Researcher: A loop tryptophan stands out at this site on cobaltochelatase from Cyanobacteriota, beside a helical surface rich in acidic side chains. The binder is a nanobody, numbered sequentially rather than by an antibody scheme.

Target: MHRIPATPGGWNPDTEGVIFIEQNPAPIIFITSADTDIQTTAACLEKLPEDFPSMRVVNLLQLQQELTIDTYAEEVLSHAKVIILRLLGGRSYWSYGLEVCKDTVSQTNASLFILPGDDRPDAELFSQSNMSISQVNLLWRYLTEGGVENFANGFKFIANTCLNTNYSYQLPLEIPRLGIYSCFN

Starting binder: DVQLQESGGGSVQAGGSLTLSCTASGLTSRYFVTGWYRQAPGKERELIATITSFGFTKYKDSVQGRFIITRDNTGDNTKSTVTLQMNRLKPEDTAVYYCNTIEARTGEETWGQGTRVTVSS

Predicted starting complex, target first:
Amino acid sequence: MHRIPATPGGWNPDTEGVIFIEQNPAPIIFITSADTDIQTTAACLEKLPEDFPSMRVVNLLQLQQELTIDTYAEEVLSHAKVIILRLLGGRSYWSYGLEVCKDTVSQTNASLFILPGDDRPDAELFSQSNMSISQVNLLWRYLTEGGVENFANGFKFIANTCLNTNYSYQLPLEIPRLGIYSCFN
Amino acid sequence: DVQLQESGGGSVQAGGSLTLSCTASGLTSRYFVTGWYRQAPGKERELIATITSFGFTKYKDSVQGRFIITRDNTGDNTKSTVTLQMNRLKPEDTAVYYCNTIEARTGEETWGQGTRVTVSS
């Protein structure tokens, strides 16, 4: 099977070709460009219950090419029940991928969380989600405060809200910070 | 199988315009990318424009601002028509133009037969 054949004159001026992601589907898909999100998610898996829904995390930078995200959507996102996006630089950074994700959930009825990648709330990104603003803001608070415990509680919140589970979880643990804008509750 | 039908080639004087069409049938993927390539005599085939299922476009620098790729957004993914509007044509645009489609599910690439464009000075 050819994924992308070599062509005379070269389309791929910025790569050696289009990269296809080989990843098994799972009910929870987390797309982020932050390596710390990926590392923290991996670490928190040991603290999640053994029966926790399967999760996949993918670096957004691997999904920059349009054919790559198109293929990922048909093979992986189409099976997800929850898709979590953390976007650096707002909508315009990954506008095509955002449209593919929104189209996918419109077909599957999966939950879509769209979050800024920094510590500033972004009502426009929150509103692009198909969940309530309070739910999206709560998940964003877990991920922004960070750490293994907050991530684990955030994923339990997601599973309870979107996947009909009943795990116990705590609200986000806030770290005291002088002169910061982290108090939204 | 995907099948591509190209049309709209021909001869035109420099400064003129032509419209190429590419109609794909037999598409099975929800997402696919359509591209226009051209091959001038003695040169390698080169990609000049692409359009995605959602109408996002990319252009080679040499045609940016002169060529416009569009697609029919009717939502029937078993057929798709992509149009390349070529404006302010130059003699160096003389080539055989090919459309190409890549389906996302399979990665399968399909080529049209090519249509000749000649731009005389």

How do they meet?

Modeller: All the structures and outcomes here are model predictions, untested by experiment. The binder's CDR1 spans the target's helices around Glu74 and Asp103, CDR2 covers Tyr96, CDR3 lies against Leu67 and Thr71, and the framework touches Trp11. Each trial edits the best binder so far, called the parent.

Researcher: What does R30Y+F56Y do, in CDR1 and CDR2?

Modeller: Predicted affinity falls. The binder's Arg30 forms a salt bridge with the target's Asp103, whereas tyrosine offers an uncharged hydrogen bond and packing. Binder Tyr56 gains a hydrogen bond to target Ser95 but loses the phenylalanine's contact with Glu99. Either loss could be responsible, and neither edit is kept.

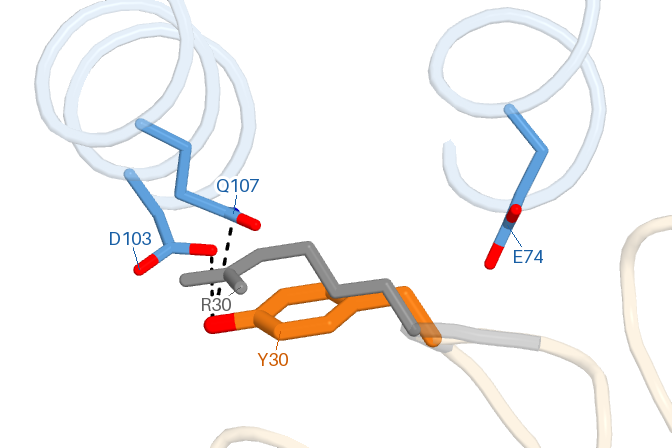
R30Y beside the target's Glu74, Asp103 and Gln107, with the old side chain gray, the new one orange and target residues blue. Each close-up shows one of several predicted models, with close polar atoms joined by dashes; some don't hold up in repeat predictions, and the text doesn't count them.

Researcher: And F54L, in CDR2?

Modeller: It brings a large rise in predicted affinity. The binder's Phe54 rests on the target's Tyr96, Val100 and Asp103; leucine keeps those contacts and adds Glu99. A smaller, branched hydrocarbon probably settles against this helix better than a flat ring. This becomes the parent.

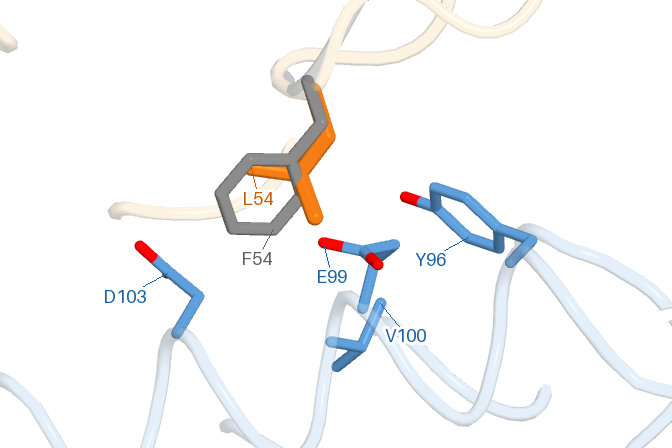
F54L with the target's Tyr96, Glu99, Val100 and Asp103.

Researcher: What about L54P+T106I?

Modeller: Predicted affinity falls sharply, and the binder can no longer be placed reliably. Its Thr106, in CDR3, has no lasting target contact to lose. Proline removes the leucine that fits the helix and constrains the backbone, making it the likelier cause, though the pair cannot be separated.

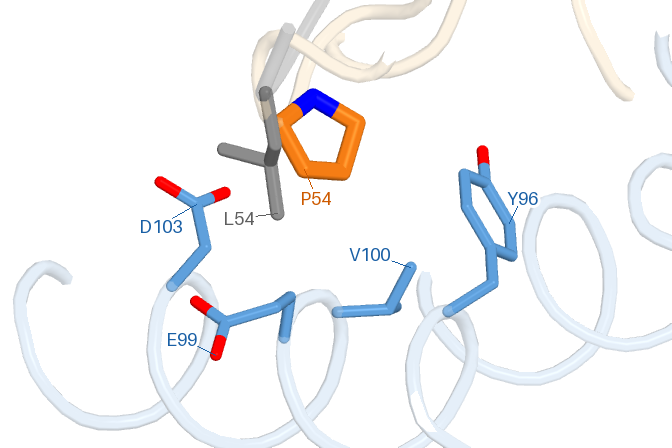
L54P with the target's Tyr96, Glu99, Val100 and Asp103.

Researcher: How does L54Y fare?

Modeller: The fall in predicted affinity is steep. Leucine's snug contact with the target helix gives way to an uncertain docking, so no new contacts can be trusted. A bulky ring with a hydroxyl may simply not fit near the target's Val100. Binder Leu54 stays.

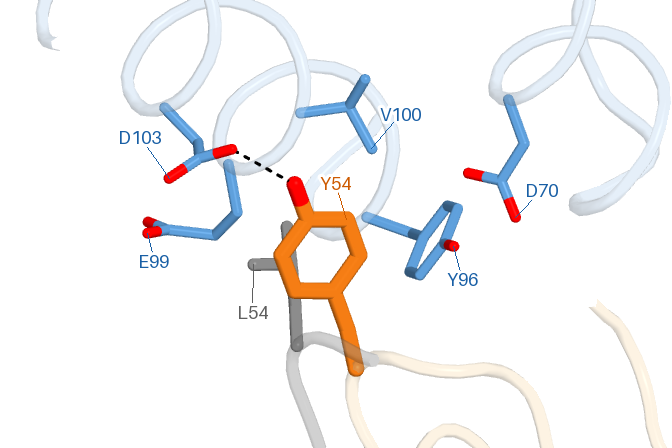
L54Y with the target's Asp70, Tyr96, Glu99, Val100 and Asp103.

Researcher: What follows from R30V+V33W, both in CDR1?

Modeller: Predicted affinity goes down. Binder Val30 retains the backbone hydrogen bond to the target's Glu74 but gives up arginine's salt bridge with Asp103 and contact with Gln107. Binder Val33 touches target Trp11 in this parent, while tryptophan meets Pro8 instead. Lost charge pairing, added bulk or both could explain it.

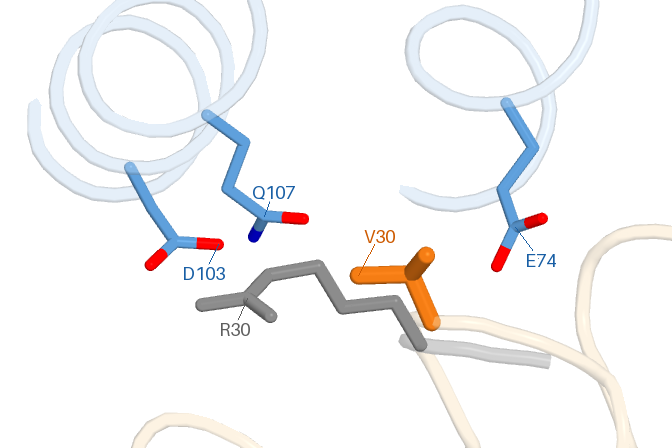
R30V with the target's Glu74, Asp103 and Gln107.

Researcher: And V33I?

Modeller: With this edit, predicted affinity rises. The binder's side chain trades the target's Trp11 for Glu66 and Leu67. Isoleucine keeps valine's branching and adds one carbon, plausibly enough to nestle against the leucine and the nonpolar stem of the glutamate. The parent now carries F54L+V33I.

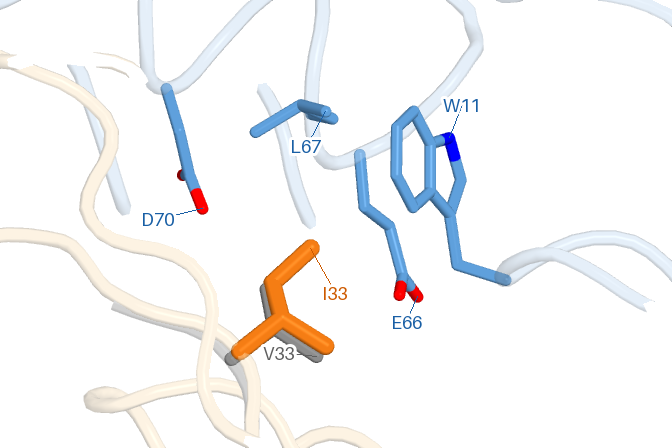
V33I with the target's Trp11, Glu66, Leu67 and Asp70.

Researcher: What happens with I33F?

Modeller: Predicted affinity falls. Phenylalanine still touches the target's Glu66 but loses Leu67, the hydrophobic partner of binder Ile33. Shape seems to matter more here than sheer nonpolar surface, so isoleucine stays.

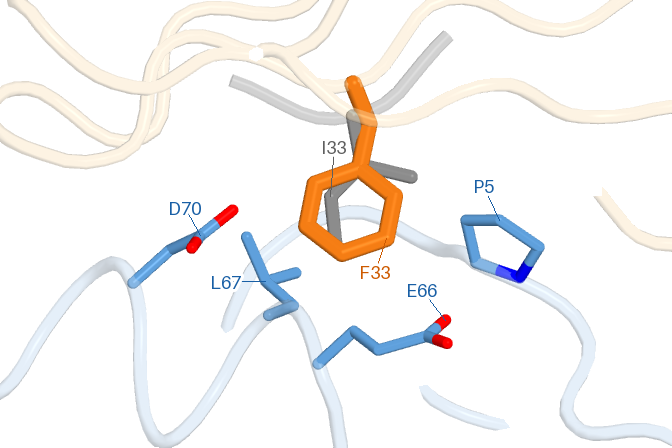
I33F with the target's Pro5, Glu66, Leu67 and Asp70.

Researcher: How about T52Q, in CDR2?

Modeller: There is a large drop in predicted affinity. Like the binder's Thr52, glutamine lies against the target's Glu66 and Tyr96, and it even adds a hydrogen bond to the tyrosine. However, binder Ile33 loses touch with Glu66, suggesting that the longer side chain disturbs the neighbouring fit.

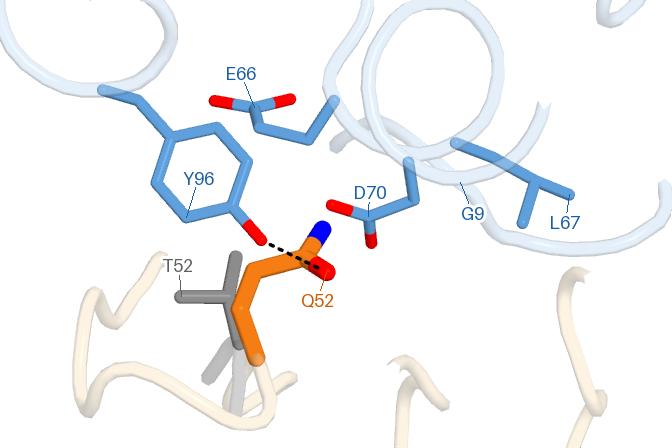
T52Q with the target's Gly9, Glu66, Leu67, Asp70 and Tyr96.

Researcher: What does R30G+Y31L give?

Modeller: Predicted affinity falls heavily, with no dependable binding arrangement left. The binder's Tyr31 normally bridges the helices, lying against the target's Asp70, Ala73, Glu74, Val100 and Asp103 and hydrogen bonding to Asp103 and Thr104. Leucine has neither its reach nor its hydroxyl, and glycine cannot make the salt bridge of binder Arg30. Their shares of the loss are unknown.

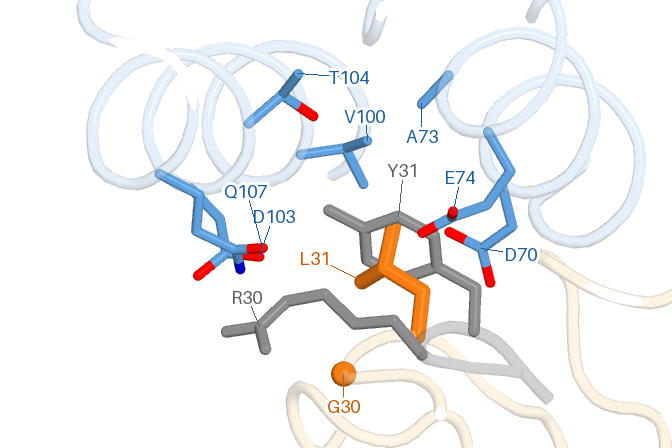
R30G+Y31L with the target's Asp70, Ala73, Glu74, Val100, Asp103, Thr104 and Gln107.

Researcher: And T52I+F56Q?

Modeller: The pair lowers predicted affinity greatly. Binder Ile52 keeps threonine's partners, the target's Glu66 and Tyr96. Binder Gln56 only grazes Tyr96, where phenylalanine also covers Ser95 and Glu99, and binder Ile33 shifts from target Glu66 to Trp11. New hydrogen bonds, from binder Ser53 to target Asp70 and from the backbone of binder Ala104 to target Thr71, evidently do not compensate. The lost ring and crowding at position 52 are both plausible causes.

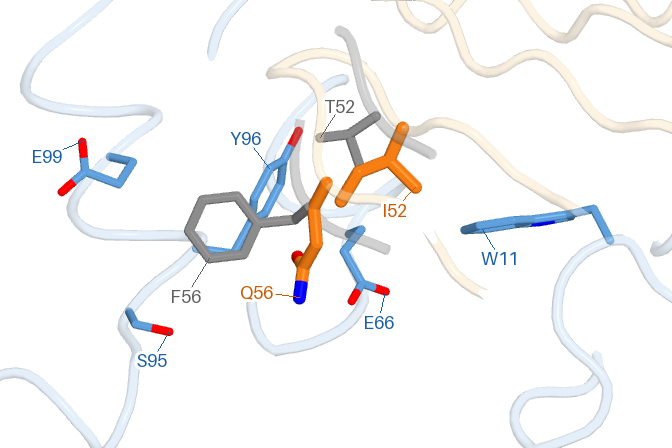
T52I+F56Q with the target's Trp11, Glu66, Ser95, Tyr96 and Glu99.

Researcher: What is the result of T52R?

Modeller: Predicted affinity falls a long way. Arginine keeps threonine's packing and adds salt bridges with the target's Glu66 and Asp70, while binder Lys58 gains one with target Asp14. But binder Ile33 loses target Glu66, and binder Ile102 loses target Leu67. Every larger residue tried at position 52 comes with that same Ile33 loss, so close fit appears to outweigh charge pairing here.

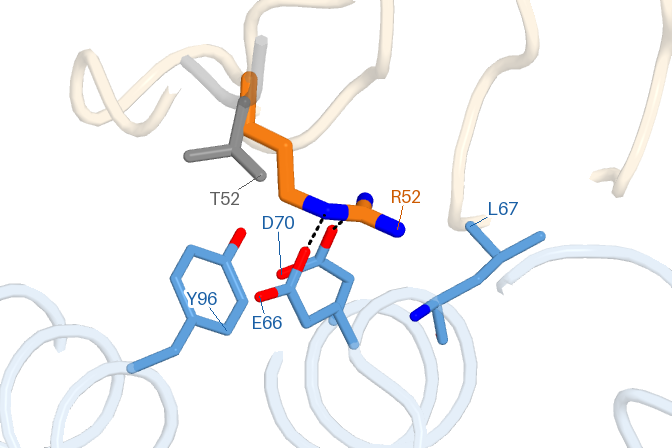
T52R with the target's Glu66, Leu67, Asp70 and Tyr96.

Researcher: What about L54F on the current parent?

Modeller: The reversal makes predicted affinity fall markedly. Phenylalanine touches the same target residues as leucine, Tyr96, Glu99, Val100 and Asp103, and binder Ile33 picks up target Trp11. The contacts alone do not explain the drop, but it agrees with the earlier preference for leucine.

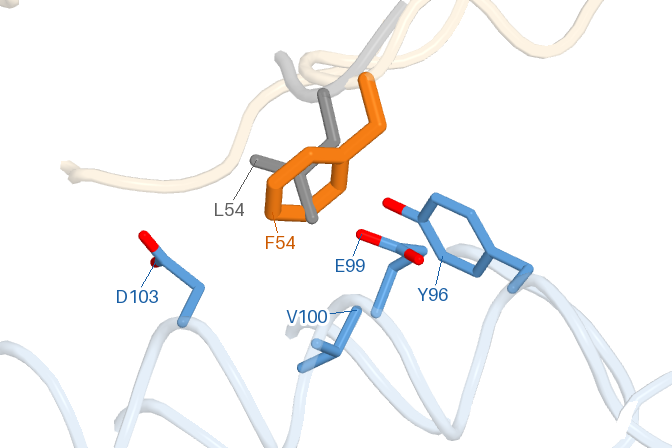
L54F with the target's Tyr96, Glu99, Val100 and Asp103.

Researcher: And F32Y+L54F?

Modeller: Predicted affinity again ends far below the parent's. The binder's Phe32, in CDR1, only brushes target Asp70, and tyrosine makes no stable contact. Binder Phe54 lacks leucine's contact with target Glu99 this time. Since L54F alone causes a large fall, this says little about F32Y.

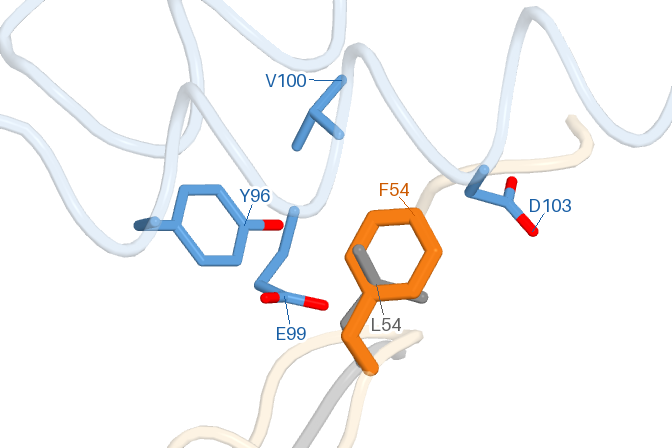
L54F, from the paired edit, with the target's Tyr96, Glu99, Val100 and Asp103.

Researcher: How does S29A+R105G compare?

Modeller: Predicted affinity is essentially unchanged. Binder position 29, in CDR1, just skims the target's Glu74 as either serine or alanine. In CDR3, replacing Arg105 with glycine exchanges packing on target Glu74 for a backbone hydrogen bond to Thr71. The trade may balance out, or both positions may matter little. The parent stays.

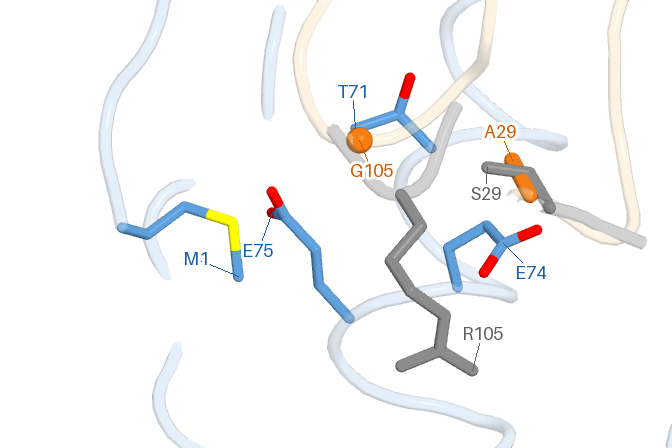
S29A+R105G with the target's Met1, Thr71, Glu74 and Glu75.

Researcher: What comes of L54H?

Modeller: Predicted affinity falls drastically. Binder Leu54 rests against the target's Tyr96, Glu99, Val100 and Asp103, but with histidine the model cannot settle on where the binder sits. Phenylalanine, tyrosine and histidine differ in polarity yet all fare much worse than leucine, suggesting that a ring is the wrong shape for this spot. The parent keeps its leucine.

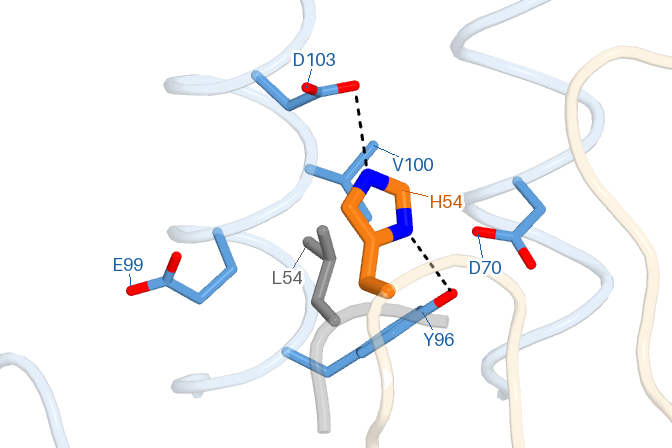
L54H with the target's Asp70, Tyr96, Glu99, Val100 and Asp103.

Researcher: What does G55D+G107L do?

Modeller: It raises predicted affinity. In CDR3, the binder's Gly107 hardly reaches the target's Met1, whereas leucine sits against Phe20 and Leu67, extending the hydrophobic contact. Binder position 55, in CDR2, holds no consistent target contact before or after. Leucine is the likelier contributor, but neither edit appears alone, and both are carried forward.

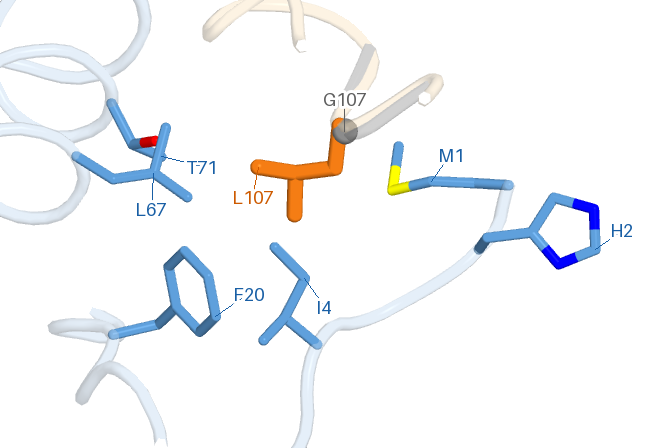
G107L with the target's Met1, His2, Ile4, Phe20, Leu67 and Thr71.

Researcher: Which design is best overall?

Modeller: The one with V33I+F54L+G55D+G107L, whose predicted affinity is far above the start's and whose interface is modelled with confidence.

Final binder: DVQLQESGGGSVQAGGSLTLSCTASGLTSRYFITGWYRQAPGKERELIATITSLDFTKYKDSVQGRFIITRDNTGDNTKSTVTLQMNRLKPEDTAVYYCNTIEARTLEETWGQGTRVTVSS

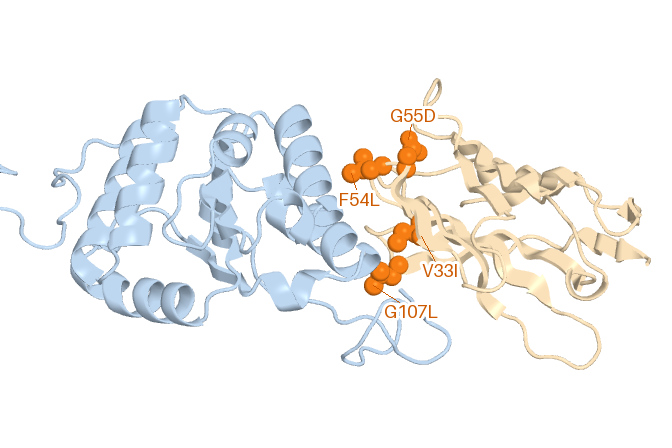
The whole final complex, with the target pale blue, the binder pale orange and side chains that differ from the start as orange spheres.

Researcher: So what does this target want from a binder?

Modeller: The predictions favor branched hydrocarbon side chains: binder Leu54 against target Tyr96 and Val100, binder Ile33 against target Glu66 and Leu67, and probably binder Leu107 against target Phe20 and Leu67. They favor small Thr52 in the binder, even over residues offering extra polar bonds. Binder Arg30 and Tyr31, which engage target Asp103, and binder Phe56, on target Tyr96, look worth keeping, although each changes only in paired edits. Binder Leu47 and Lys58 cover target Trp11, but no trial varies them. The predictions argue against rings at binder positions 33 and 54, and larger side chains at 52.